Target, the beta-lactamase-inhibitor-like PepSY-like domain-containing protein of Flavihumibacter petaseus (possibly a single domain of it): MQACSQDTEIDLKESDVPPDVVAAFKGKHPTARNVEWEAEKKGGQFYFEADFEEDSLELEVKLAPDGSFLK

Starting antibody Fv: VH: QVQLVESGGGLVKPGGSLRLSCAASGFTFSGNQMNWVRQAPGKGLEWVGRIYYKAHGYTTDHAAPVKGRFAISRDDSENTLYLQMNSLKTEDTAVYYCTTPLYDGGMYFGFLFAVWGQGTMVTVSS VL: DIQMTQSPSSLSASVGDRVTITCRAGQSKPPFLNWYQQKPGKAPKLLIYADDNLYSGVPSRFSGSGSGTDFTLTISSLQREDFATYYCQQFKDGYSFGGGTKVEIK

Structure prediction before any mutation:
């Protein structure tokens, strides 16, 4: 008895991410290094995730397709 | 208003060459990756290759059957995508579509084909 | 290259029928899957992206779902304008399409 969409994530090259999403990320994190992108669907929500290093920390952020940051 | 129009198809003999064009309008062509997809008569869809835009060095990828024979290029000042086809074989006979993940509303792209041209027919025959 | 297994290759149905078309992705991790409609002599049109998201302007009788690497496109009540061939497509370093399903109206 299950009606939820499945969770999915795939790795992306930066060139496969919408330009507005990449631009928003780089604007907020101009010193990010080793950026790895994913497209994710979780709990029925679709977003892009950037995993990166900044100031010796490993961080991740999520962005909606329009380039807005998600919590 | 978003439109892709292919041209340059025709009849060519095996071993010959042909250059296809795809004219784009109604969107910012220079910011979008572009793809070629083909369809042999009565058959399914087959991805041919793609070209990225300037920010990613205009790099290209091709499907194995055409690698080394086909070349994808673009002219951002003319809003035009090209497919140079060399060493043509009869199995290259198909309708050739240009397509892009571009769509309204800031939706994601990179792994879908949202906008398609109507195609141009290439026939490779003796 | 990842194989897409699409079934059936063709089917016949009446207006008002519920139609289900399936694709199986050949990789072990679930991909995102897109669906396209193509009418004779026309370019394909995007219907569904990322498994179950309806593309703009697509009638709500179309829906998609995925479970593991098995994906379905459902037309809840077939209409005359739905006569077409349907293709699934997954993303990997290139793109791969299923072999297509031709839907014929009785």

The prefixes H: and L: mark the antibody's heavy and light chains, each numbered sequentially, and unprefixed residues belong to the target. The heavy chain meets the stretch from Leu12 to Asp16, which includes a short helical segment. The light chain mainly covers strand residues, including Thr8, Ile10, Ala39 to Lys41 and Phe46. Nothing here is measured: all structures and outcomes are computed predictions.

## Mutant 1: CDR-H1 and CDR-H2

The mutations are H:p.Gln33Trp/H:p.His56Tyr. H:Gln33 only grazes Ser15 and Asp16, while H:His56 rests against Glu14 and Ser15. Predicted effect on the binder's hold on the target: tighter. This becomes the current lead.

H:Trp33 hydrogen-bonds to the Ser15 backbone and lies along Asp16 to Pro19. H:Tyr56 keeps the histidine's packing and adds a hydrogen bond to Glu14. Large aromatics with polar groups plausibly suit this partly polar surface, though their contributions cannot be separated.

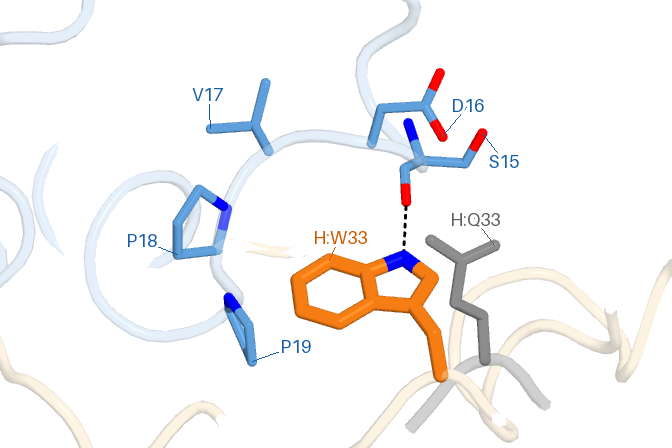
H:p.Gln33Trp beside Ser15 to Pro19, with the old side chain in gray, the new one in orange and target residues in blue. Each close-up shows one of several predicted models, with close polar atoms joined by dashes; the text follows the consensus of the predictions, so the two can differ.

## Mutant 2: CDR-L1

L:p.Pro31Val replaces a proline at the fringe of Thr8 and Ile10. Think of it as a neutral edit for predicted binding; the lead stands.

The valine just brushes Thr8. Elsewhere, the hydrogen bond to the Gln6 backbone passes from L:Gly68 to L:Ser67, and L:Asn53 loses its bond to Lys41. Position 31 itself seems too peripheral to contribute much.

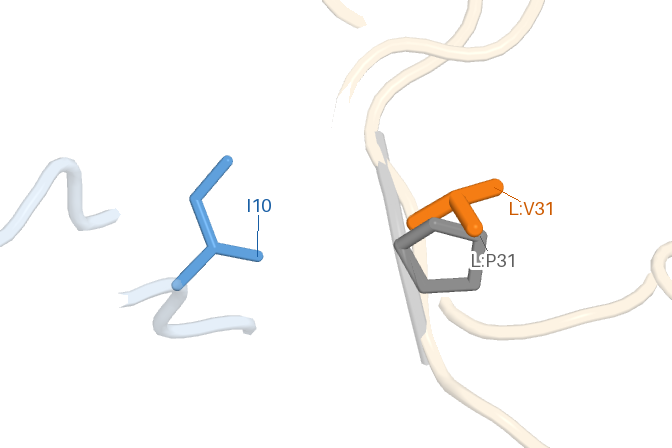
L:p.Pro31Val near Ile10.

## Mutant 3: CDR-L2

L:p.Asn53Asp alters a residue that hydrogen-bonds to Lys41. It is a predicted gain for binding and is carried forward.

The hydrogen bond becomes a salt bridge, alongside the one from L:Asp52. Aspartate is nearly the same shape as asparagine, so the benefit probably comes from adding negative charge beside the lysine.

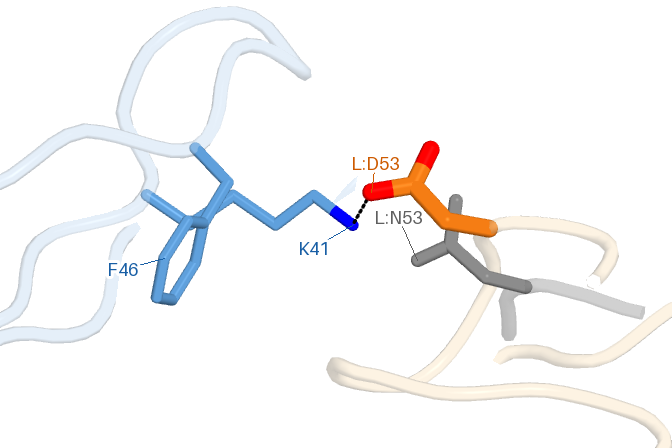
L:p.Asn53Asp with Lys41 and Phe46.

## Mutant 4: the end of CDR-L2

L:p.Tyr55Gln changes a residue with no persistent contact with the target. The modelled interface is plausibly as stable as before, and the tyrosine stays.

Glutamine does not reach the target either, which likely explains the indifference.

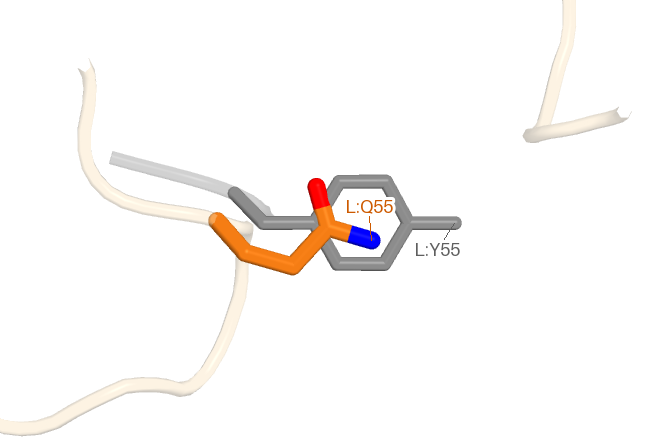
L:p.Tyr55Gln, with no target residue close enough to draw.

## Mutant 5: CDR-H3

H:p.Leu112Gly removes a side chain that does not engage the target. Predicted binding affinity turns out higher, making this the current lead.

The glycine makes no contact, but H:Tyr52 gains a hydrogen bond to Lys13 and H:Tyr108 settles against Phe46. The effect appears indirect: less bulk or a freer backbone may let the loop and its neighbours seat better.

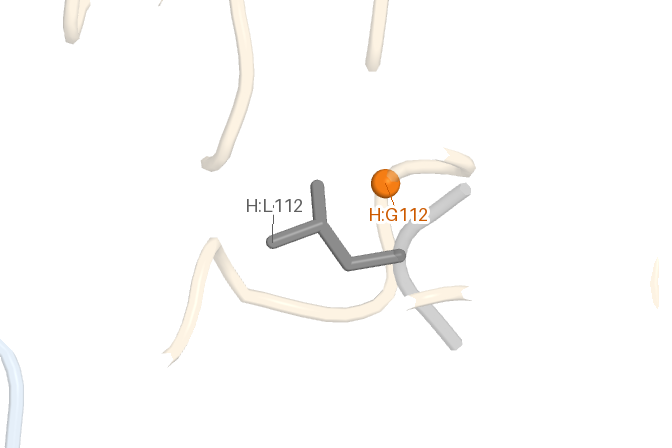
H:p.Leu112Gly, with no target residue within drawing range.

## Mutant 6: CDR-H3, CDR-L1 and CDR-L3

This mutant combines H:p.Tyr108Phe/L:p.Pro31Val/L:p.Lys92Asn. H:Tyr108 sits against Pro18, Phe46, Phe48 and Pro65, L:Pro31 skims Thr8 and Ile10, and L:Lys92 has no lasting contact. For this variant, the computed strength of binding grows, and all three mutations join the lead.

H:Phe108 keeps Pro18 and both phenylalanines but leaves Pro65. L:Asn92 now touches Ile10, while L:Val31 remains marginal. L:Ser67 takes over at Gln6 from L:Pro30 and L:Gly68, and L:Asp93 comes near the like-charged Asp16. Shedding a hydroxyl in a nonpolar patch could help, as could the Ile10 contact, but neither is tested alone. The valine was neutral by itself in an earlier lead.

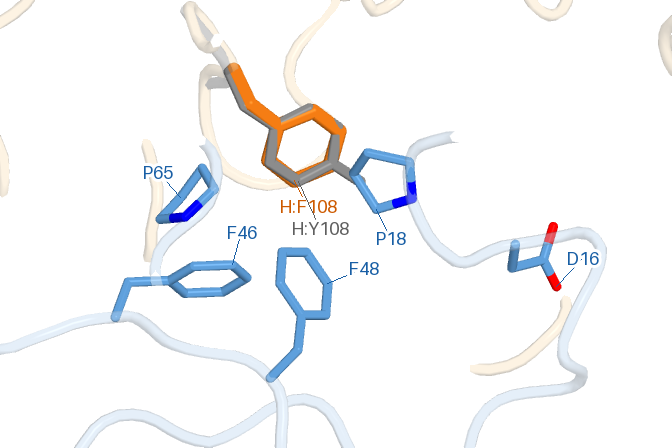
H:p.Tyr108Phe among Asp16, Pro18, Phe46, Phe48 and Pro65.

## Mutant 7: CDR-H3 and CDR-L3

Next comes H:p.Tyr103Gln/H:p.Gly106Ser/L:p.Asp93Asn. H:Tyr103 covers Pro18 to Asp20 and hydrogen-bonds to Asp20 and the Pro65 backbone. H:Gly106 grazes Asp20, Pro65 and Asp66. L:Asp93 forms a salt bridge with Lys13 but lies near Asp16. Expected effect on the binder's hold: neither tighter nor looser. None is kept.

H:Gln103 disengages, H:Ser106 only skims Asp66, and L:Asn93 hydrogen-bonds to the Asp11 backbone. H:Leu102 picks up Pro19, while L:Phe91 slips off Ile10 and Asp16. New contacts and relieved repulsion may offset the losses.

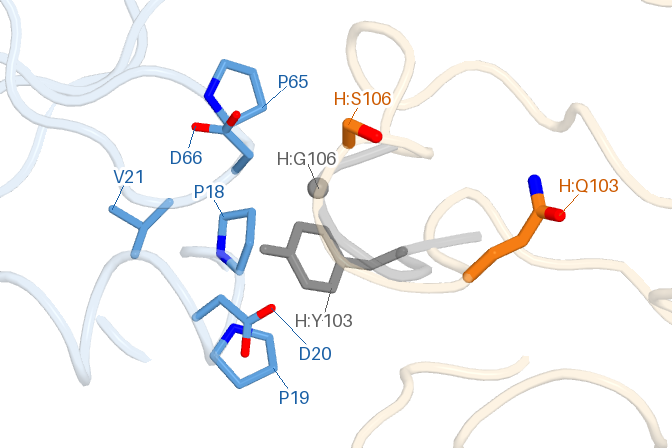
H:p.Tyr103Gln/H:p.Gly106Ser near Pro18 to Val21, Pro65 and Asp66.

## Mutant 8: CDR-H2

H:p.Tyr53Leu replaces a ring that leans on Pro19. In the model it is a neutral edit for binding, so the lead is unchanged.

Leucine also leans on Pro19, suggesting that this contact does not need an aromatic ring.

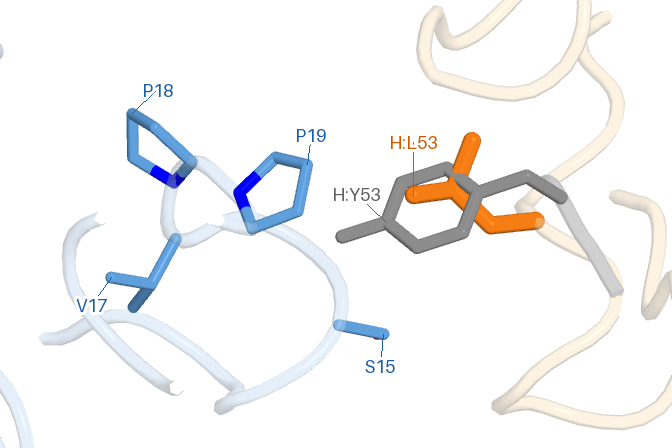
H:p.Tyr53Leu near Ser15, Val17, Pro18 and Pro19.

## Mutant 9: CDR-H1 and CDR-L2

In H:p.Trp33Met/L:p.Asp51Leu, the outgoing tryptophan bonds to the Ser15 backbone and covers Asp16 to Pro18, while the aspartate scarcely reaches Thr8. The pair is predicted to be binding-neutral and is set aside.

H:Met33 retains only a faint touch on Asp16, but L:Leu51 nestles against Thr8. H:Gly106 gains a backbone hydrogen bond with Asp66, H:Phe111 reaches Ala39, and L:Pro30 reaches Ile10. Either these compensate, or the tryptophan matters less than its footprint suggests.

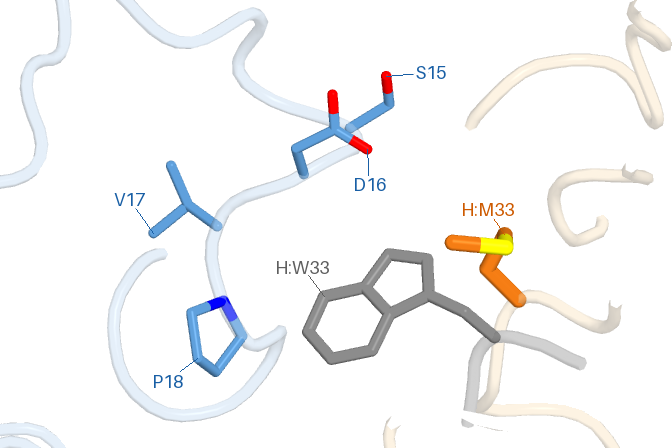
H:p.Trp33Met beside Ser15 to Pro18.

## Mutant 10: CDR-H2, CDR-H3 and CDR-L2

Here the mutations are H:p.Tyr53Leu/H:p.Gly106Tyr/L:p.Ala50Val. H:Tyr53 contacts Pro19, H:Gly106 borders Asp20, Pro65 and Asp66, and the L:Ala50 backbone hydrogen-bonds to Lys41. The predicted interface is plausibly just as stable, and the lead remains.

H:Leu53 holds Pro19, and H:Tyr106 finds no regular partner. L:Val50 preserves the backbone bond and adds Phe46, while L:Phe91 loses Asp16. These small exchanges apparently amount to little.

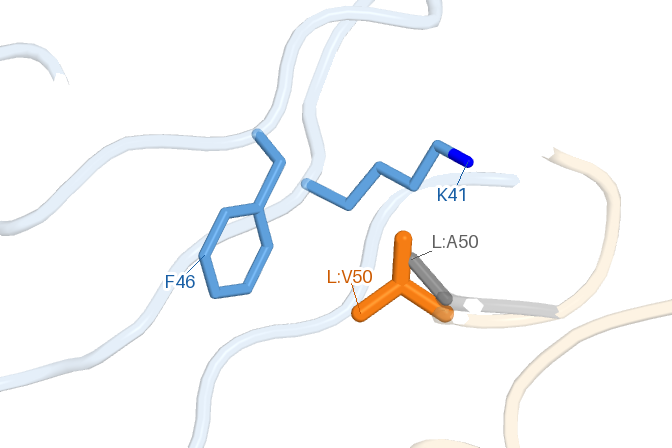
L:p.Ala50Val with Lys41 and Phe46.

## Mutant 11: CDR-L3

L:p.Asp93Ser removes the carboxylate that pairs with Lys13 and sits close to Asp16. Computed affinity turns out unchanged, and the aspartate is retained.

Serine engages neither residue. Attraction and repulsion vanish together and may roughly cancel, so a salt bridge is best judged with its surroundings.

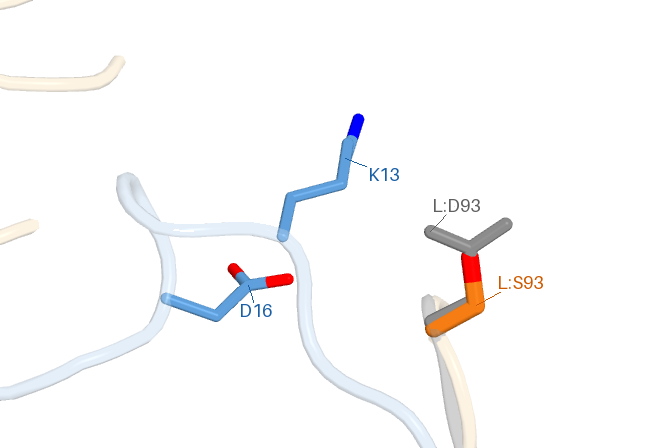
L:p.Asp93Ser near Lys13 and Asp16.

## Mutant 12: CDR-H3

H:p.Tyr103Ala trims the ring that spans Pro18 to Asp20 and bonds to Asp20 and the Pro65 backbone. For this variant, the predicted strength of binding persists; the lead keeps its tyrosine.

Alanine touches only Pro18, and L:Phe91 loses Ile10. The contacts do not explain this tolerance, but it agrees with mutant 7: the tyrosine looks dispensable.

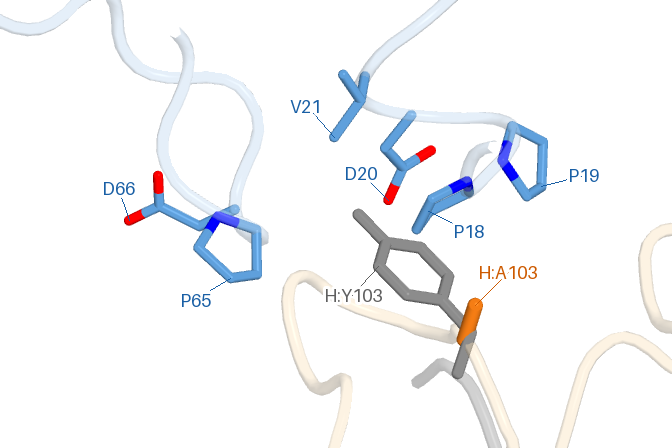
H:p.Tyr103Ala near Pro18 to Val21, Pro65 and Asp66.

## Mutant 13: CDR-H1 and CDR-H2

H:p.Trp33Gln/H:p.Tyr53Arg/H:p.Tyr56His reverses mutant 1 and adds an arginine. In the lead, H:Trp33 spans Ser15 to Pro18, H:Tyr53 meets Pro19, and H:Tyr56 lies on Glu14 and Ser15, bonding to Glu14. Modelled effect on the hold: no tighter and no looser. The lead stands.

H:Gln33 hydrogen-bonds to Asp16, and H:His56 keeps the packing without the Glu14 bond. H:Arg53 maintains the Pro19 contact and bonds to the Val17 backbone, while H:Phe111 gains Ala39. These additions may compensate, or the intervening mutations may have made the two aromatics less important.

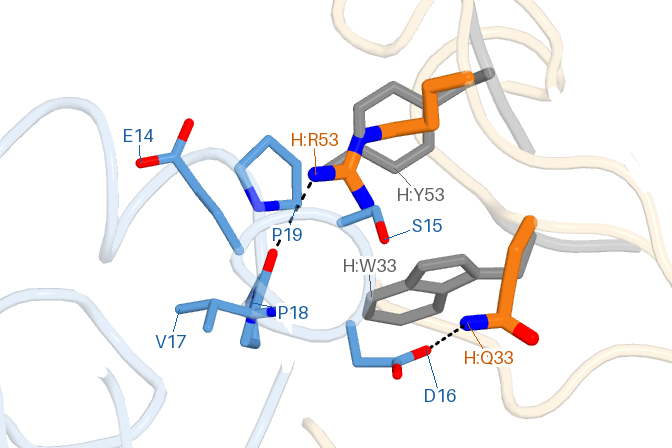
H:p.Trp33Gln/H:p.Tyr53Arg along Glu14 to Pro19.

## Mutant 14: CDR-H3, CDR-L1 and CDR-L2

This mutant carries H:p.Gly106His/L:p.Phe32Asp/L:p.Asp53Tyr. H:Gly106 lies at the rim by Asp20, Pro65 and Asp66. L:Phe32 nests among Thr8, Ile10, Ala39, Glu40, Lys41 and Phe46, and L:Asp53 pairs with Lys41. Think of the set as a large downgrade to predicted binding; it is discarded.

L:Asp32 hardly reaches Ile10, and L:Asn92 loses that residue. L:Tyr53 trades the salt bridge for packing against Lys41 and Gly44 and a bond to the Gly44 backbone. H:His106 skims Asp66. Putting a small, charged group in place of a well-embedded ring is the likeliest cause, though the lost salt bridge may contribute and no mutation is isolated.

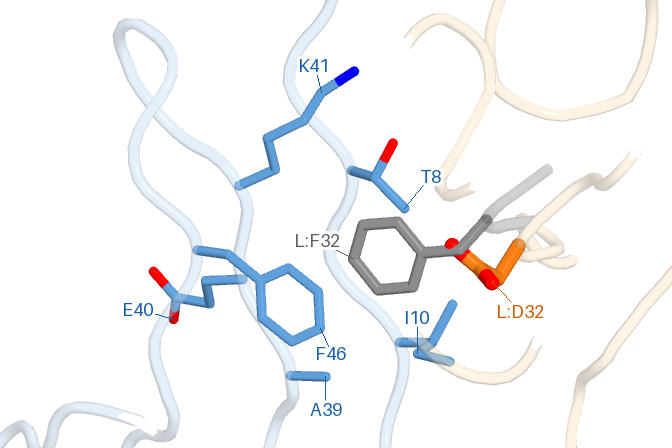
L:p.Phe32Asp among Thr8, Ile10, Ala39 to Lys41 and Phe46.

## Mutant 15: CDR-H2, CDR-H3 and CDR-L3

The mutations are H:p.Tyr52Phe/H:p.Phe111Val/L:p.Asp93Tyr. H:Tyr52 hydrogen-bonds to Lys13 and Asp16 and rests on Ser15 and Asp16. H:Phe111 spans Leu12 and Phe46, and L:Asp93 pairs with Lys13 near Asp16. The combination is a large predicted loss for binding and is not kept.

H:Phe52, lacking the hydroxyl, retains only Ser15. H:Val111 no longer reaches Leu12, and L:Tyr93 makes no sustained contact. H:Tyr103 leaves Pro18 and Pro19, and H:Arg50 is no longer close to the like-charged Lys13. Since position 93 tolerates serine, suspicion falls on the heavy-chain mutations, although a bulky tyrosine there could also do harm.

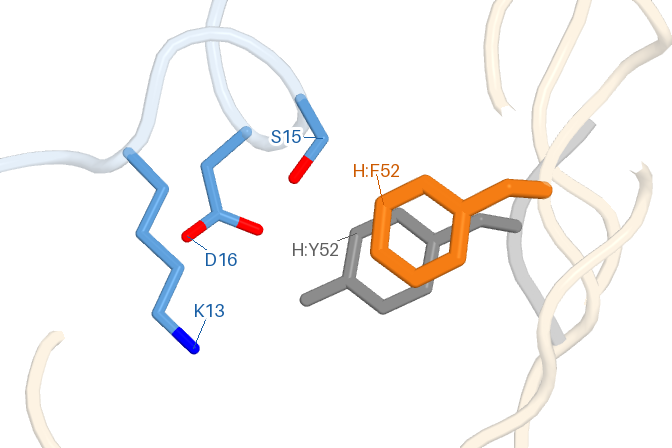
H:p.Tyr52Phe with Lys13, Ser15 and Asp16.

The best design overall is mutant 6, which carries H:p.Gln33Trp/H:p.His56Tyr/H:p.Tyr108Phe/H:p.Leu112Gly and L:p.Pro31Val/L:p.Asn53Asp/L:p.Lys92Asn. It is predicted to bind far better than the starting Fv, with a confidently modelled interface.

Its sequence: VH: QVQLVESGGGLVKPGGSLRLSCAASGFTFSGNWMNWVRQAPGKGLEWVGRIYYKAYGYTTDHAAPVKGRFAISRDDSENTLYLQMNSLKTEDTAVYYCTTPLYDGGMFFGFGFAVWGQGTMVTVSS VL: DIQMTQSPSSLSASVGDRVTITCRAGQSKPVFLNWYQQKPGKAPKLLIYADDDLYSGVPSRFSGSGSGTDFTLTISSLQREDFATYYCQQFNDGYSFGGGTKVEIK

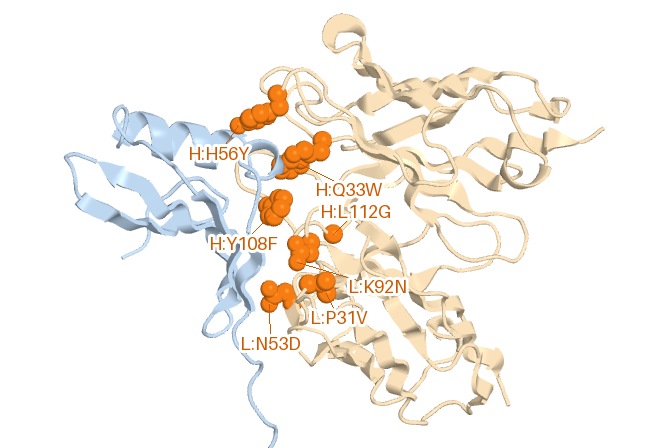
The final complex, with the target in pale blue, the binder in pale orange and side chains that differ from the start as orange spheres.

Against this target, the predictions favor aromatic rings on the nonpolar surface around Phe46: L:Phe32 toward Ile10, H:Phe111 toward Leu12, and H:Phe108 toward Pro18 and Phe48. They favor negative charge beside Lys41, where L:Asp53 joins L:Asp52, and glycine over leucine at H:112. These last two preferences rest on single mutations and are the clearest.

Along Lys13 to Asp16, the models favor side chains that both pack and hydrogen-bond, notably H:Tyr52. H:Trp33 and H:Tyr56 help as a pair but appear replaceable, and H:53, H:103, L:31, L:55 and L:93 each tolerate a substitution. Avoid shrinking or charging the rings at L:32 and H:111, removing the H:Tyr52 hydroxyl, or giving up the L:53 charge, bearing in mind that the large predicted losses all come from combined mutations.